# Side-chain swaps in a minibinder against a bacterial thioesterase domain

The starting design is an 81-residue minibinder that rests its third strand and the following helix against a thioesterase domain-containing protein from the Bacteroidota/Chlorobiota group. Every structure and every effect described here is computed by a prediction model rather than measured.

Target sequence: MNEIEQKLKIIEESLTKFKFKVSGRVKFHEVDSYSIVHNLQYFYWLEWARIEYLRQLLSRESGKISIYEFPVMSAHAEIDYFNTASFDDAYEVFTRISFIKNSSFGFENIIRLESGLLLAKASIVLVNINFKTRQPERISDEIRELVRNYEGENVLFID

Starting binder: MTKPARKLAEQAKELLEQYAEQRIKIGGELVPVETEEDIEELFEEYGNVSSVDFLLTDEEGHEQDLPYTYYDLQELAEEEQ

Predicted structure:
């Protein structure tokens, strides 16, 4: 097994850490003239998955926290591309919060076809901000507890 | 060693107890660390840290990034405790 195949196997095995996914089908406007999904479309899928993740997470406490009450800005993003997708392919975006610091937190994402073919892996860092000052603000204990209850031992808390 | 470097070294030492492997990306280098001495030497060399990423491997071989971005380093520099 070559180095690339070994890396993909390790990534596939890490899927056991993910409890949340969204599913989609590649739309006609998402492909280029070669019928291949543009790399930039993966970032839109990541954003969609992240928003859906947060909606379900924040609603677990009887609808007390809306996503608008948790303003964030992007601080870092990395993505590795492994394979391509074509029009009408069915895909999945696995999403989890992997760490929480004082004001920043990170998402891990894995994108694959429903057939099992890995498309991409991403790591995204977001910073909780005060909406008016746009300065970093500590992530609330309420949100921390929601994440701890949902992700369990798969999330790293940094004091 | 600067305050942020000292805080990062403390974090790295704590992570040694939690993960099977730790590599630290700092100063354009990817450096494996196995002991507290390795960590002290590393952060002494890179005392004015501009970015750090901890690459952590658990007992099952799964890797996780723990990046410290500009905002994180600002917070560490401003911490009182």
């Amino acid at each position: 097994m070559n180095e690339i195949e070994q890396k993909l196997k390790i990534i596939e095995e890490s899927l056991t850490k993910f409890k949340f996914k969204v599913s989609g089908r590649v739309k006609f406007h998402e492909v280029d003239s070669y019928s291949i999904v543009h790399n930039l479309q993966y970032f839109y899928w990541l954003e969609w998955a992240r928003i859906e993740y947060l909606r379900q997470l924040l609603s677990r406490e009887s609808g007390k926290i809306s996503i608008y009450e948790f303003p964030v800005m992007s601080a870092h993003a990395e993505i590795d591309y492994f394979n391509t997708a074509s029009f009408d392919d069915a895909y999945e975006v696995f999403t989890r919060i992997s760490f929480i610091k004082n004001s920043s937190f990170g998402f891990e994402n894995i994108i694959r076809l429903e057939s099992g073919l890995l498309l991409a892996k991403a790591s995204i860092v977001l910073v909780n901000i005060n909406f008016k000052t746009r300065q970093p603000e500590r992530i609330s204990d309420e949100i921390r507890e929601l994440v701890r209850n949902y992700e369990g031992e798969n999330v790293l808390f940094i004091d | 060693m600067t305050k942020p470097a000292r805080k990062l070294a403390e974090q790295a030492k704590e992570l040694l107890e939690q993960y099977a492997e730790q590599r630290i990306k700092i100063g354009g280098e990817l450096v494996p660390v196995e002991t507290e001495e390795d960590i002290e030497e590393l952060f002494e060399e890179y005392g004015n840290v501009s970015s750090v990423d901890f690459l952590l491997t658990d007992e099952e071989g799964h890797e996780q990034d723990l990046p410290y971005t500009y905002y994180d380093l600002q917070e560490l520099a401003e911490e009182e405790q």

At the near end of that strand, binder H62 lies against target helix residues E13, S14 and K17, and binder D58 forms a salt bridge with the same K17. Further along, binder Q64 hydrogen-bonds to the backbone of target S98. Binder L66 nestles among target F99, K101, L156 and I158, while binder P67 meets F99 and V125 and makes a backbone hydrogen bond to K101.

In the binder's third helix, Y71 covers target M73, A75 and V127, D72 pairs with target K101 and hydrogen-bonds to S104, and E75 hydrogen-bonds to target N102 and S103. Elsewhere, binder Q11 leans on target I158, and binder D53 and D65 both sit near target E78, which shares their negative charge.

Each step makes one or more swaps in the template, meaning the best design so far. Swaps always refer to binder residues.

## Step 1: L66F/P67I/D72H

Three changes are made to the binder, L66F/P67I/D72H, and the predicted outcome is a steep decline in binding. The variant cannot be placed on the target with confidence, so its new contacts are unknown.

All three original residues touch target K101, and the two strand residues also rest against F99. Phenylalanine may crowd the leucine's site, isoleucine gives up proline's backbone constraint, and histidine lacks the negative charge behind the salt bridge. Any of these could contribute. The starting design remains the template.

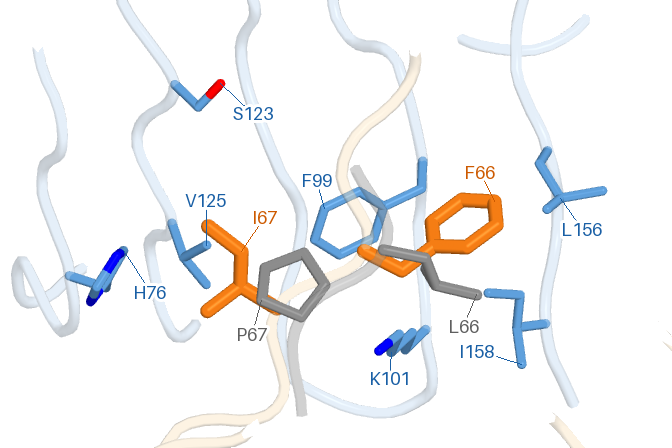
L66F and P67I near target F99, K101, V125, L156 and I158, with old side chains in gray, new ones in orange and target residues in blue. Here and below, any dashes link polar atoms that lie close in one sampled model; the text follows the consensus of the predictions, so the two can differ.

## Step 2: Q18E/D65T/E75A

Benchmarked against the template, Q18E/D65T/E75A ranks far lower for predicted binding. No reliable pose emerges, and the swaps are dropped.

Binder Q18, in the first helix, only grazes target L156. D65T removes a negative charge near target E78, which looks helpful on paper, whereas E75A removes the carboxylate that hydrogen-bonds to target N102 and S103. Losing those bonds is a plausible cost, but this combination cannot separate the three effects.

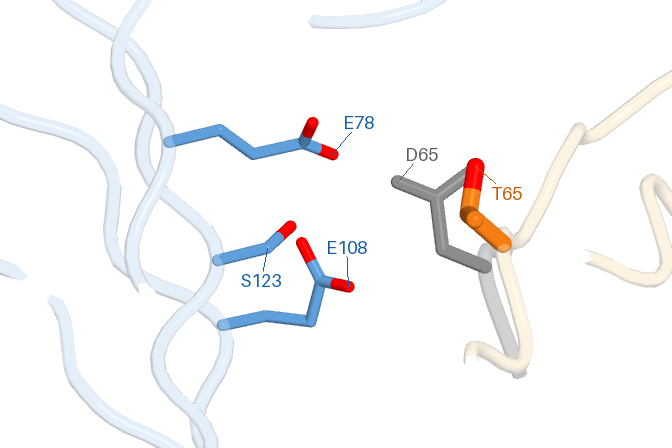
D65T with target E78, E108 and S123.

## Step 3: Q11H

Q11H is predicted to weaken binding. In the binder's first helix, the histidine lies against target I158 just as the glutamine does, so the contacts do not explain the decline. A rigid ring may adapt less well to the end of the target chain than a flexible amide. The template keeps Q11.

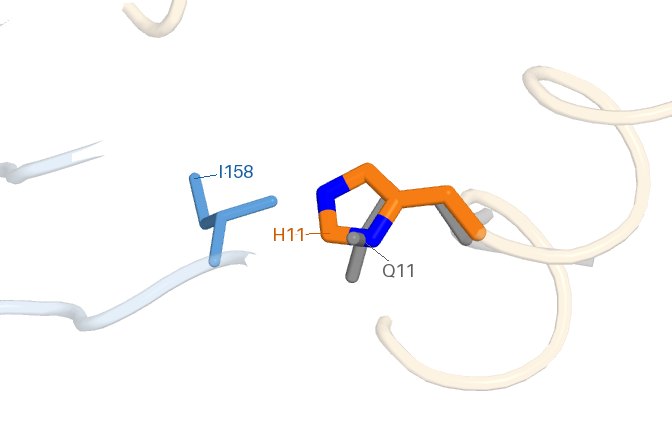
Q11H beside target I158.

## Step 4: E60N

In a word, the prediction for E60N is neutral. Position 60 lies in the loop before the binder's third strand, and neither glutamate nor asparagine holds a lasting contact with the target. Removing the charge makes no clear difference in this template, and the swap is not carried forward.

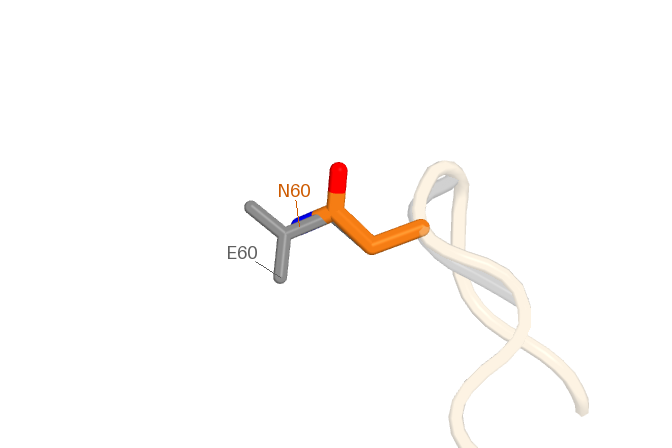
E60N, with no target residue close enough to draw.

## Step 5: G61Y/L66N/D72Q

Adding G61Y/L66N/D72Q should make binding much weaker, according to the model, which finds no trustworthy placement for the variant.

Binder G61 only brushes target I10, and tyrosine adds a large ring where there is no side chain. L66N puts a polar amide into the largely hydrophobic site around target F99 and I158, and D72Q cancels the charge that pairs with target K101. As in step 1, positions 66 and 72 change together, so neither can be singled out. The template stands.

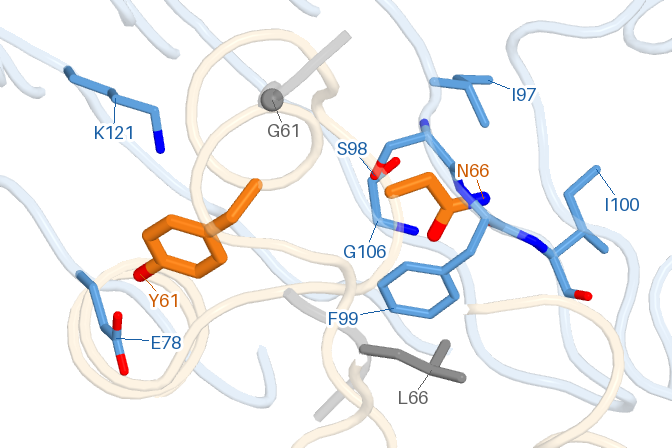
L66N and G61Y, with the variant laid onto the earlier design's pose, near target S98, F99, I100 and K121.

## Step 6: Q64I

The Q64I variant shows much poorer predicted binding. This one swap in the third strand is enough to leave the pose uncertain.

Binder Q64 hydrogen-bonds to the backbone of target S98, with the charged target residues R96 and E108 nearby. Isoleucine is shorter, branches close to the backbone and has no polar tip. The likely reading is that this site suits a long side chain able to hydrogen-bond. Q64 stays.

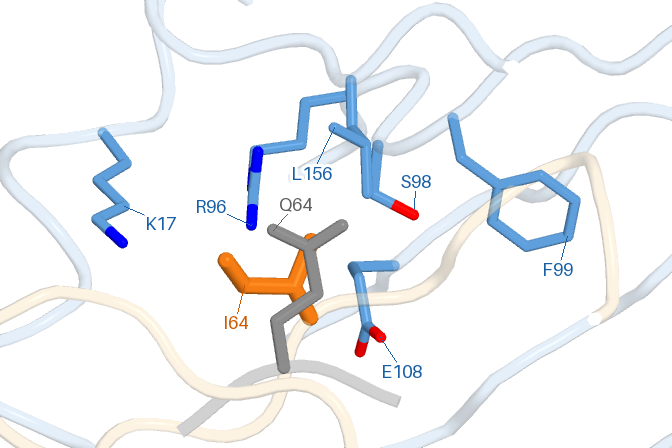
Q64I, with the variant laid onto the earlier design's pose, near target R96, S98, F99 and E108.

## Step 7: Q11M

The next change is Q11M, and the computed outcome is a decline in binding. Methionine keeps the contact with target I158, but other contacts shift. Binder Q64 settles against target L156 and binder E75 against target N102, while binder D58 loses its salt bridge to K17 and binder D72 no longer presses against K101.

Histidine and methionine both reach I158 and both fall short of glutamine, which suggests that touching I158 is not all that matters here. The swap is set aside.

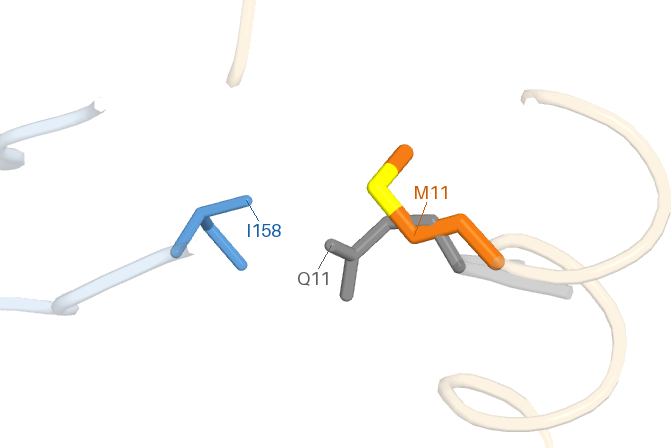
Q11M beside target I158.

## Step 8: E14Q/D38E/H62Y

Set against the template, E14Q/D38E/H62Y ranks higher for predicted binding. Positions 14 and 38, in the binder's first and second helices, have no persistent target contact before or after.

The visible change is at position 62. Where histidine meets only the target helix, tyrosine spans I10, I11, S14 and K17 on that helix and E108 and K121 on the strands, with a hydrogen bond to E108. Binder E63 also gains a backbone hydrogen bond to target K121, and binder P67 now touches target H76.

A ring tipped with a hydroxyl suits a site that combines hydrophobic surface with a carboxylate. H62Y is therefore the likeliest contributor, though it is not tested alone. All three swaps enter the template.

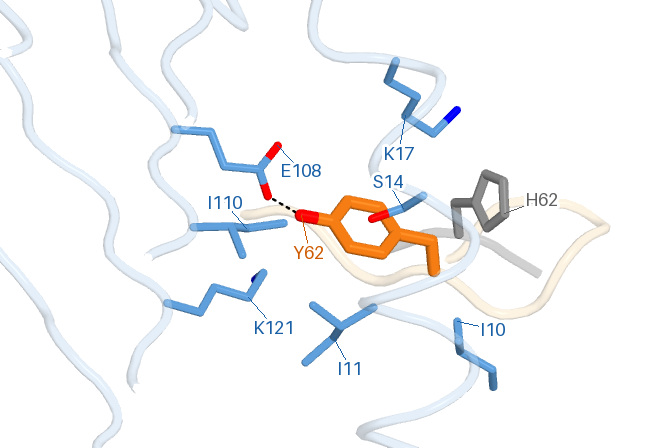
H62Y among target I10, I11, S14, K17, E108, I110 and K121.

## Step 9: E63T

E63T has essentially no effect on predicted binding. This strand position hydrogen-bonds to target K121 through its backbone, which threonine does as well as glutamate. Binder T69 slips away from target A75 at no apparent cost. The side chain at 63 seems to matter little, and the template retains E63.

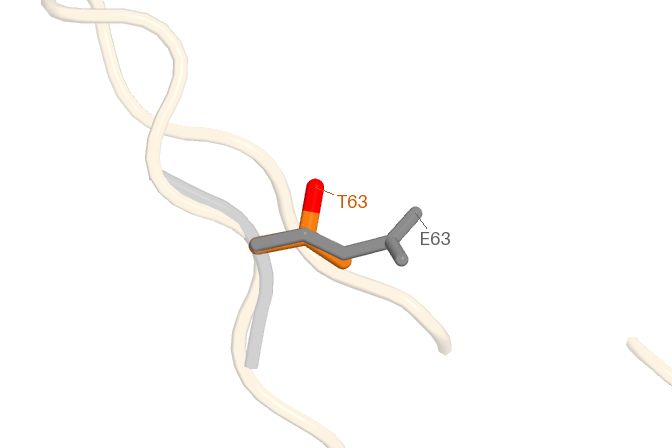
E63T, with no target residue drawn.

## Step 10: E78Q

Summed up in a word, E78Q is computed to be neutral. This is the binder's own E78, late in its third helix, and neither the acid nor the amide keeps hold of the target. The charge appears to have little role in binding, and the template is unchanged.

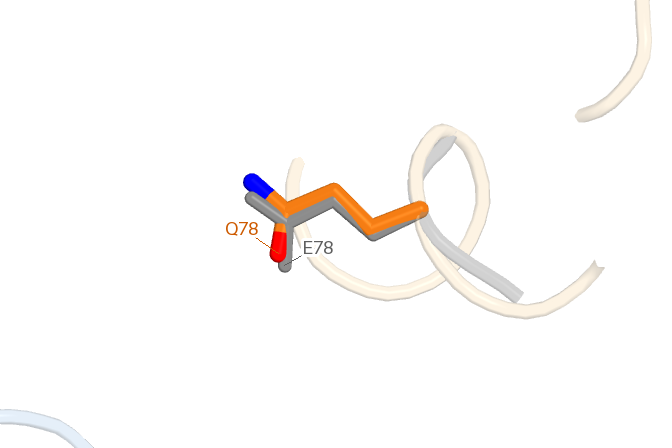
Binder swap E78Q, with no target residue near enough to show.

## Step 11: K25L/Y62L/Q64N

Adding K25L/Y62L/Q64N is expected to make binding far weaker. The model offers no dependable pose, and the variant is discarded.

Binder K25, on the first strand, makes only glancing contact with target E78. Y62L removes both the ring that spreads across the target helix and the hydroxyl that bonds to E108. Q64N keeps an amide but shortens its reach toward target R96, S98 and E108, which Q64 only skims in this template. The losses at 62 and 64 are both credible causes, but neither is isolated.

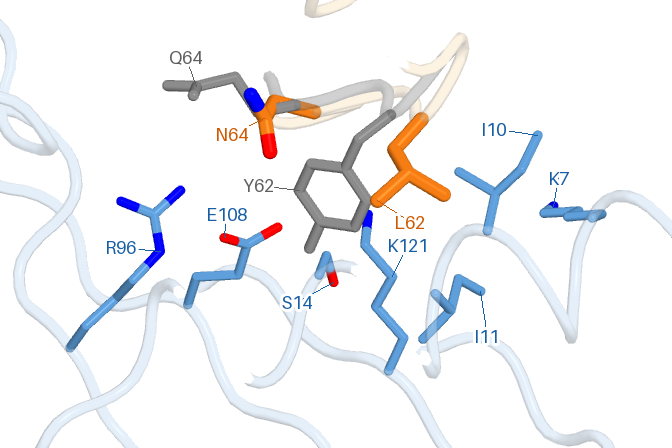
Y62L and Q64N, with the variant laid onto the earlier design's pose, near target I10, I11, S14, R96, E108 and K121.

## Step 12: D65S

The D65S variant shows better binding in the prediction. Aspartate at this strand position sits close to the like-charged target E78, and serine hydrogen-bonds to that same residue. A small, neutral donor thus appears to turn a repulsion into an attraction.

Threonine could in principle do likewise, but in step 2 it comes with two other swaps, so its own effect is unknown. D65S joins the template.

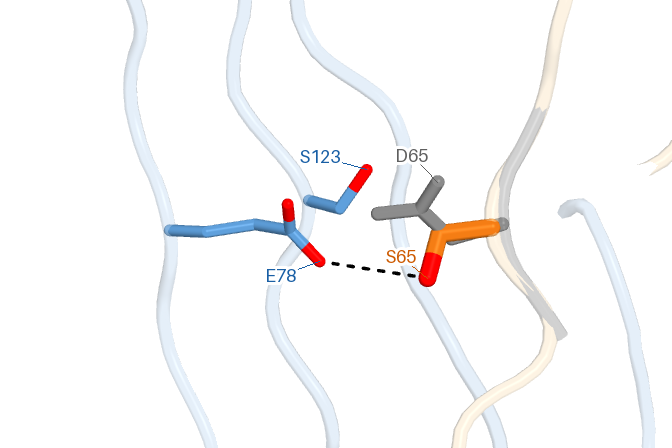
D65S with target E78 and S123.

## Step 13: L66A

With L66A made to the binder, the modelled outcome is a decline in binding. Leucine here fits against target F99, K101 and I158. Alanine still touches F99 and shows a backbone hydrogen bond to K101, but it no longer reaches I158, and binder D72 loses its close fit against K101.

This is the first swap at 66 made alone, and it suggests that leucine's hydrophobic bulk helps fill the site. L66 is kept.

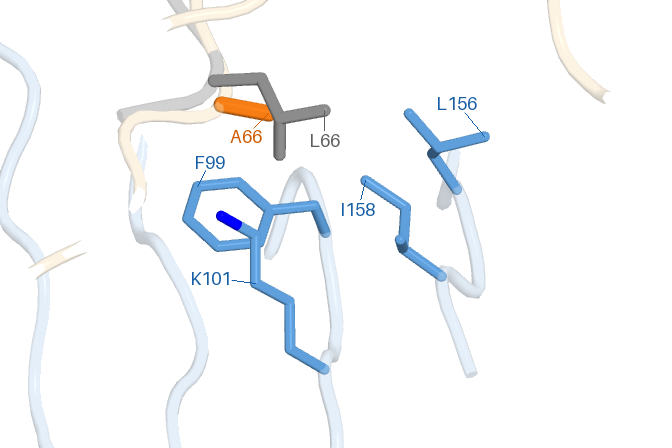
L66A with target F99, K101, L156 and I158.

## Step 14: Q11H/Y19G/G27A

Compared with the template, Q11H/Y19G/G27A ranks lower for predicted binding. Binder Q11 now hydrogen-bonds to the backbone of target D159, and histidine trades that bond for contact with I158. In the binder's loops, Y19G removes a faint touch on target L156, and position 27 has no stable contact either way.

Binder Q14 picks up a backbone bond to target D159, and binder L15 and E75 settle against target I158 and N102, respectively. However, binder Y62 stops packing against target E108, as does binder D72 against K101. The result agrees with step 3, although the loop swaps may share in it. None of the three is adopted.

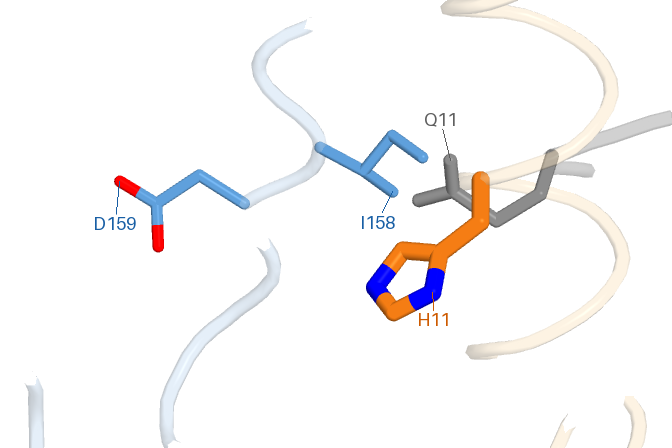
Q11H beside target I158 and D159.

## Step 15: Q64I

Q64I, now in a template carrying Y62 and S65, is predicted to weaken binding sharply. This time a pose is available, and isoleucine, like glutamine, only skirts target R96, S98 and E108.

The visible losses lie elsewhere, in the fit of binder Y62 against target E108 and of binder D72 against target K101. A branched hydrophobic side chain may disturb how the strand sits, though the contacts only partly explain so large a drop. Evidently a lightly touching residue can still matter, and Q64 remains.

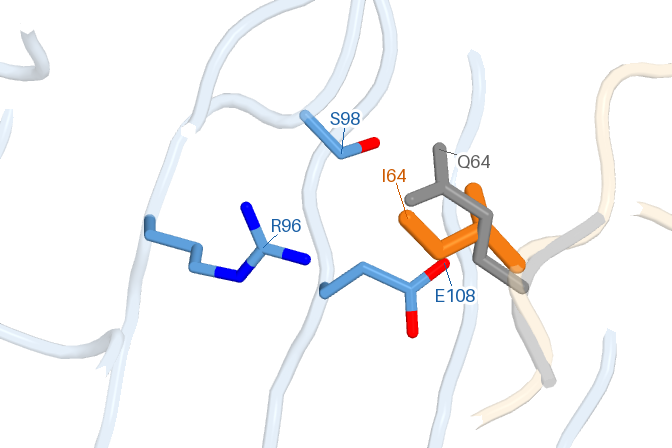
Q64I with target R96, S98 and E108.

## Step 16: L56G

The one-word prediction for L56G is worse, and by a wide margin. The variant has no credible pose.

Binder L56 sits in the second strand and makes only marginal contact with target L156, which hardly accounts for the result. Glycine removes a hydrophobic side chain and loosens the backbone, so the swap may undermine the binder's own sheet. The template keeps L56.

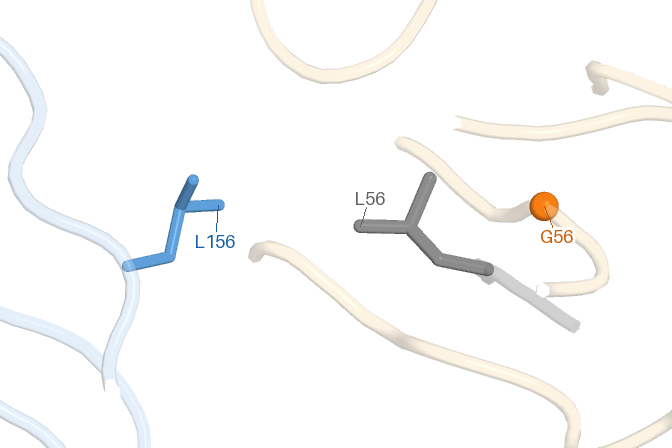
L56G near target L156.

## Step 17: E60N

Adding E60N to the current template should make binding tighter, by the model's estimate. Glutamate and asparagine both just graze target I10, so the contacts give no clear reason.

The same swap is neutral in step 4, before E14Q/D38E/H62Y and D65S are present. Asparagine often suits tight turns and might help the loop present nearby Y62, but that is conjecture. A swap's predicted effect can depend on the design around it. E60N is carried forward.

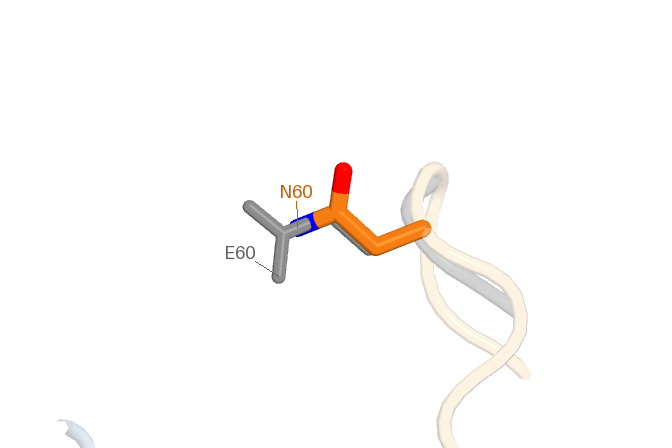
Close-up of E60N, with no target residue within drawing range.

## The final design

The best design carries E14Q/D38E/E60N/H62Y/D65S. It ranks far above the starting design for predicted binding, and its interface is modelled with confidence.

Final binder: MTKPARKLAEQAKQLLEQYAEQRIKIGGELVPVETEEEIEELFEEYGNVSSVDFLLTDENGYEQSLPYTYYDLQELAEEEQ

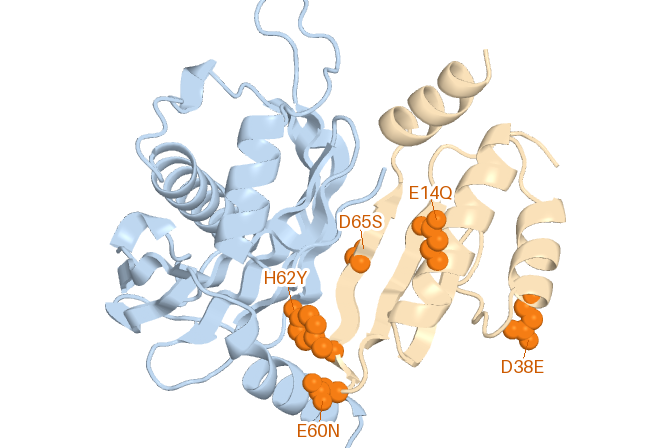
The whole final complex, with the target in pale blue, the binder in pale orange and the side chains that differ from the start as orange spheres.

## What this target wants from a binder

The predictions favor a binder whose third strand carries the interface with a mix of polar and hydrophobic side chains. At position 62 they point to tyrosine, which spans the target's helix and strands and hydrogen-bonds to E108. Position 64 favors a long polar glutamine, which in the final model bonds to target R96. Position 65 favors a small neutral donor facing target E78, and position 66 a leucine that reaches target F99 and I158. Glutamine is preferred at 11 and, in the final setting, asparagine at 60.

Binder P67 and Y71 cover the target's hydrophobic strand surface, while binder D58, D72 and E75 meet target K17, K101 and N102/S103, respectively. These contacts persist from start to finish, though none of these positions is swapped alone. Binder positions 63 and 78 tolerate the polar alternatives tried.

The predictions argue against an acid at 65, isoleucine at 64, alanine at 66, histidine or methionine at 11, and glycine at 56, where leucine probably supports the binder's fold.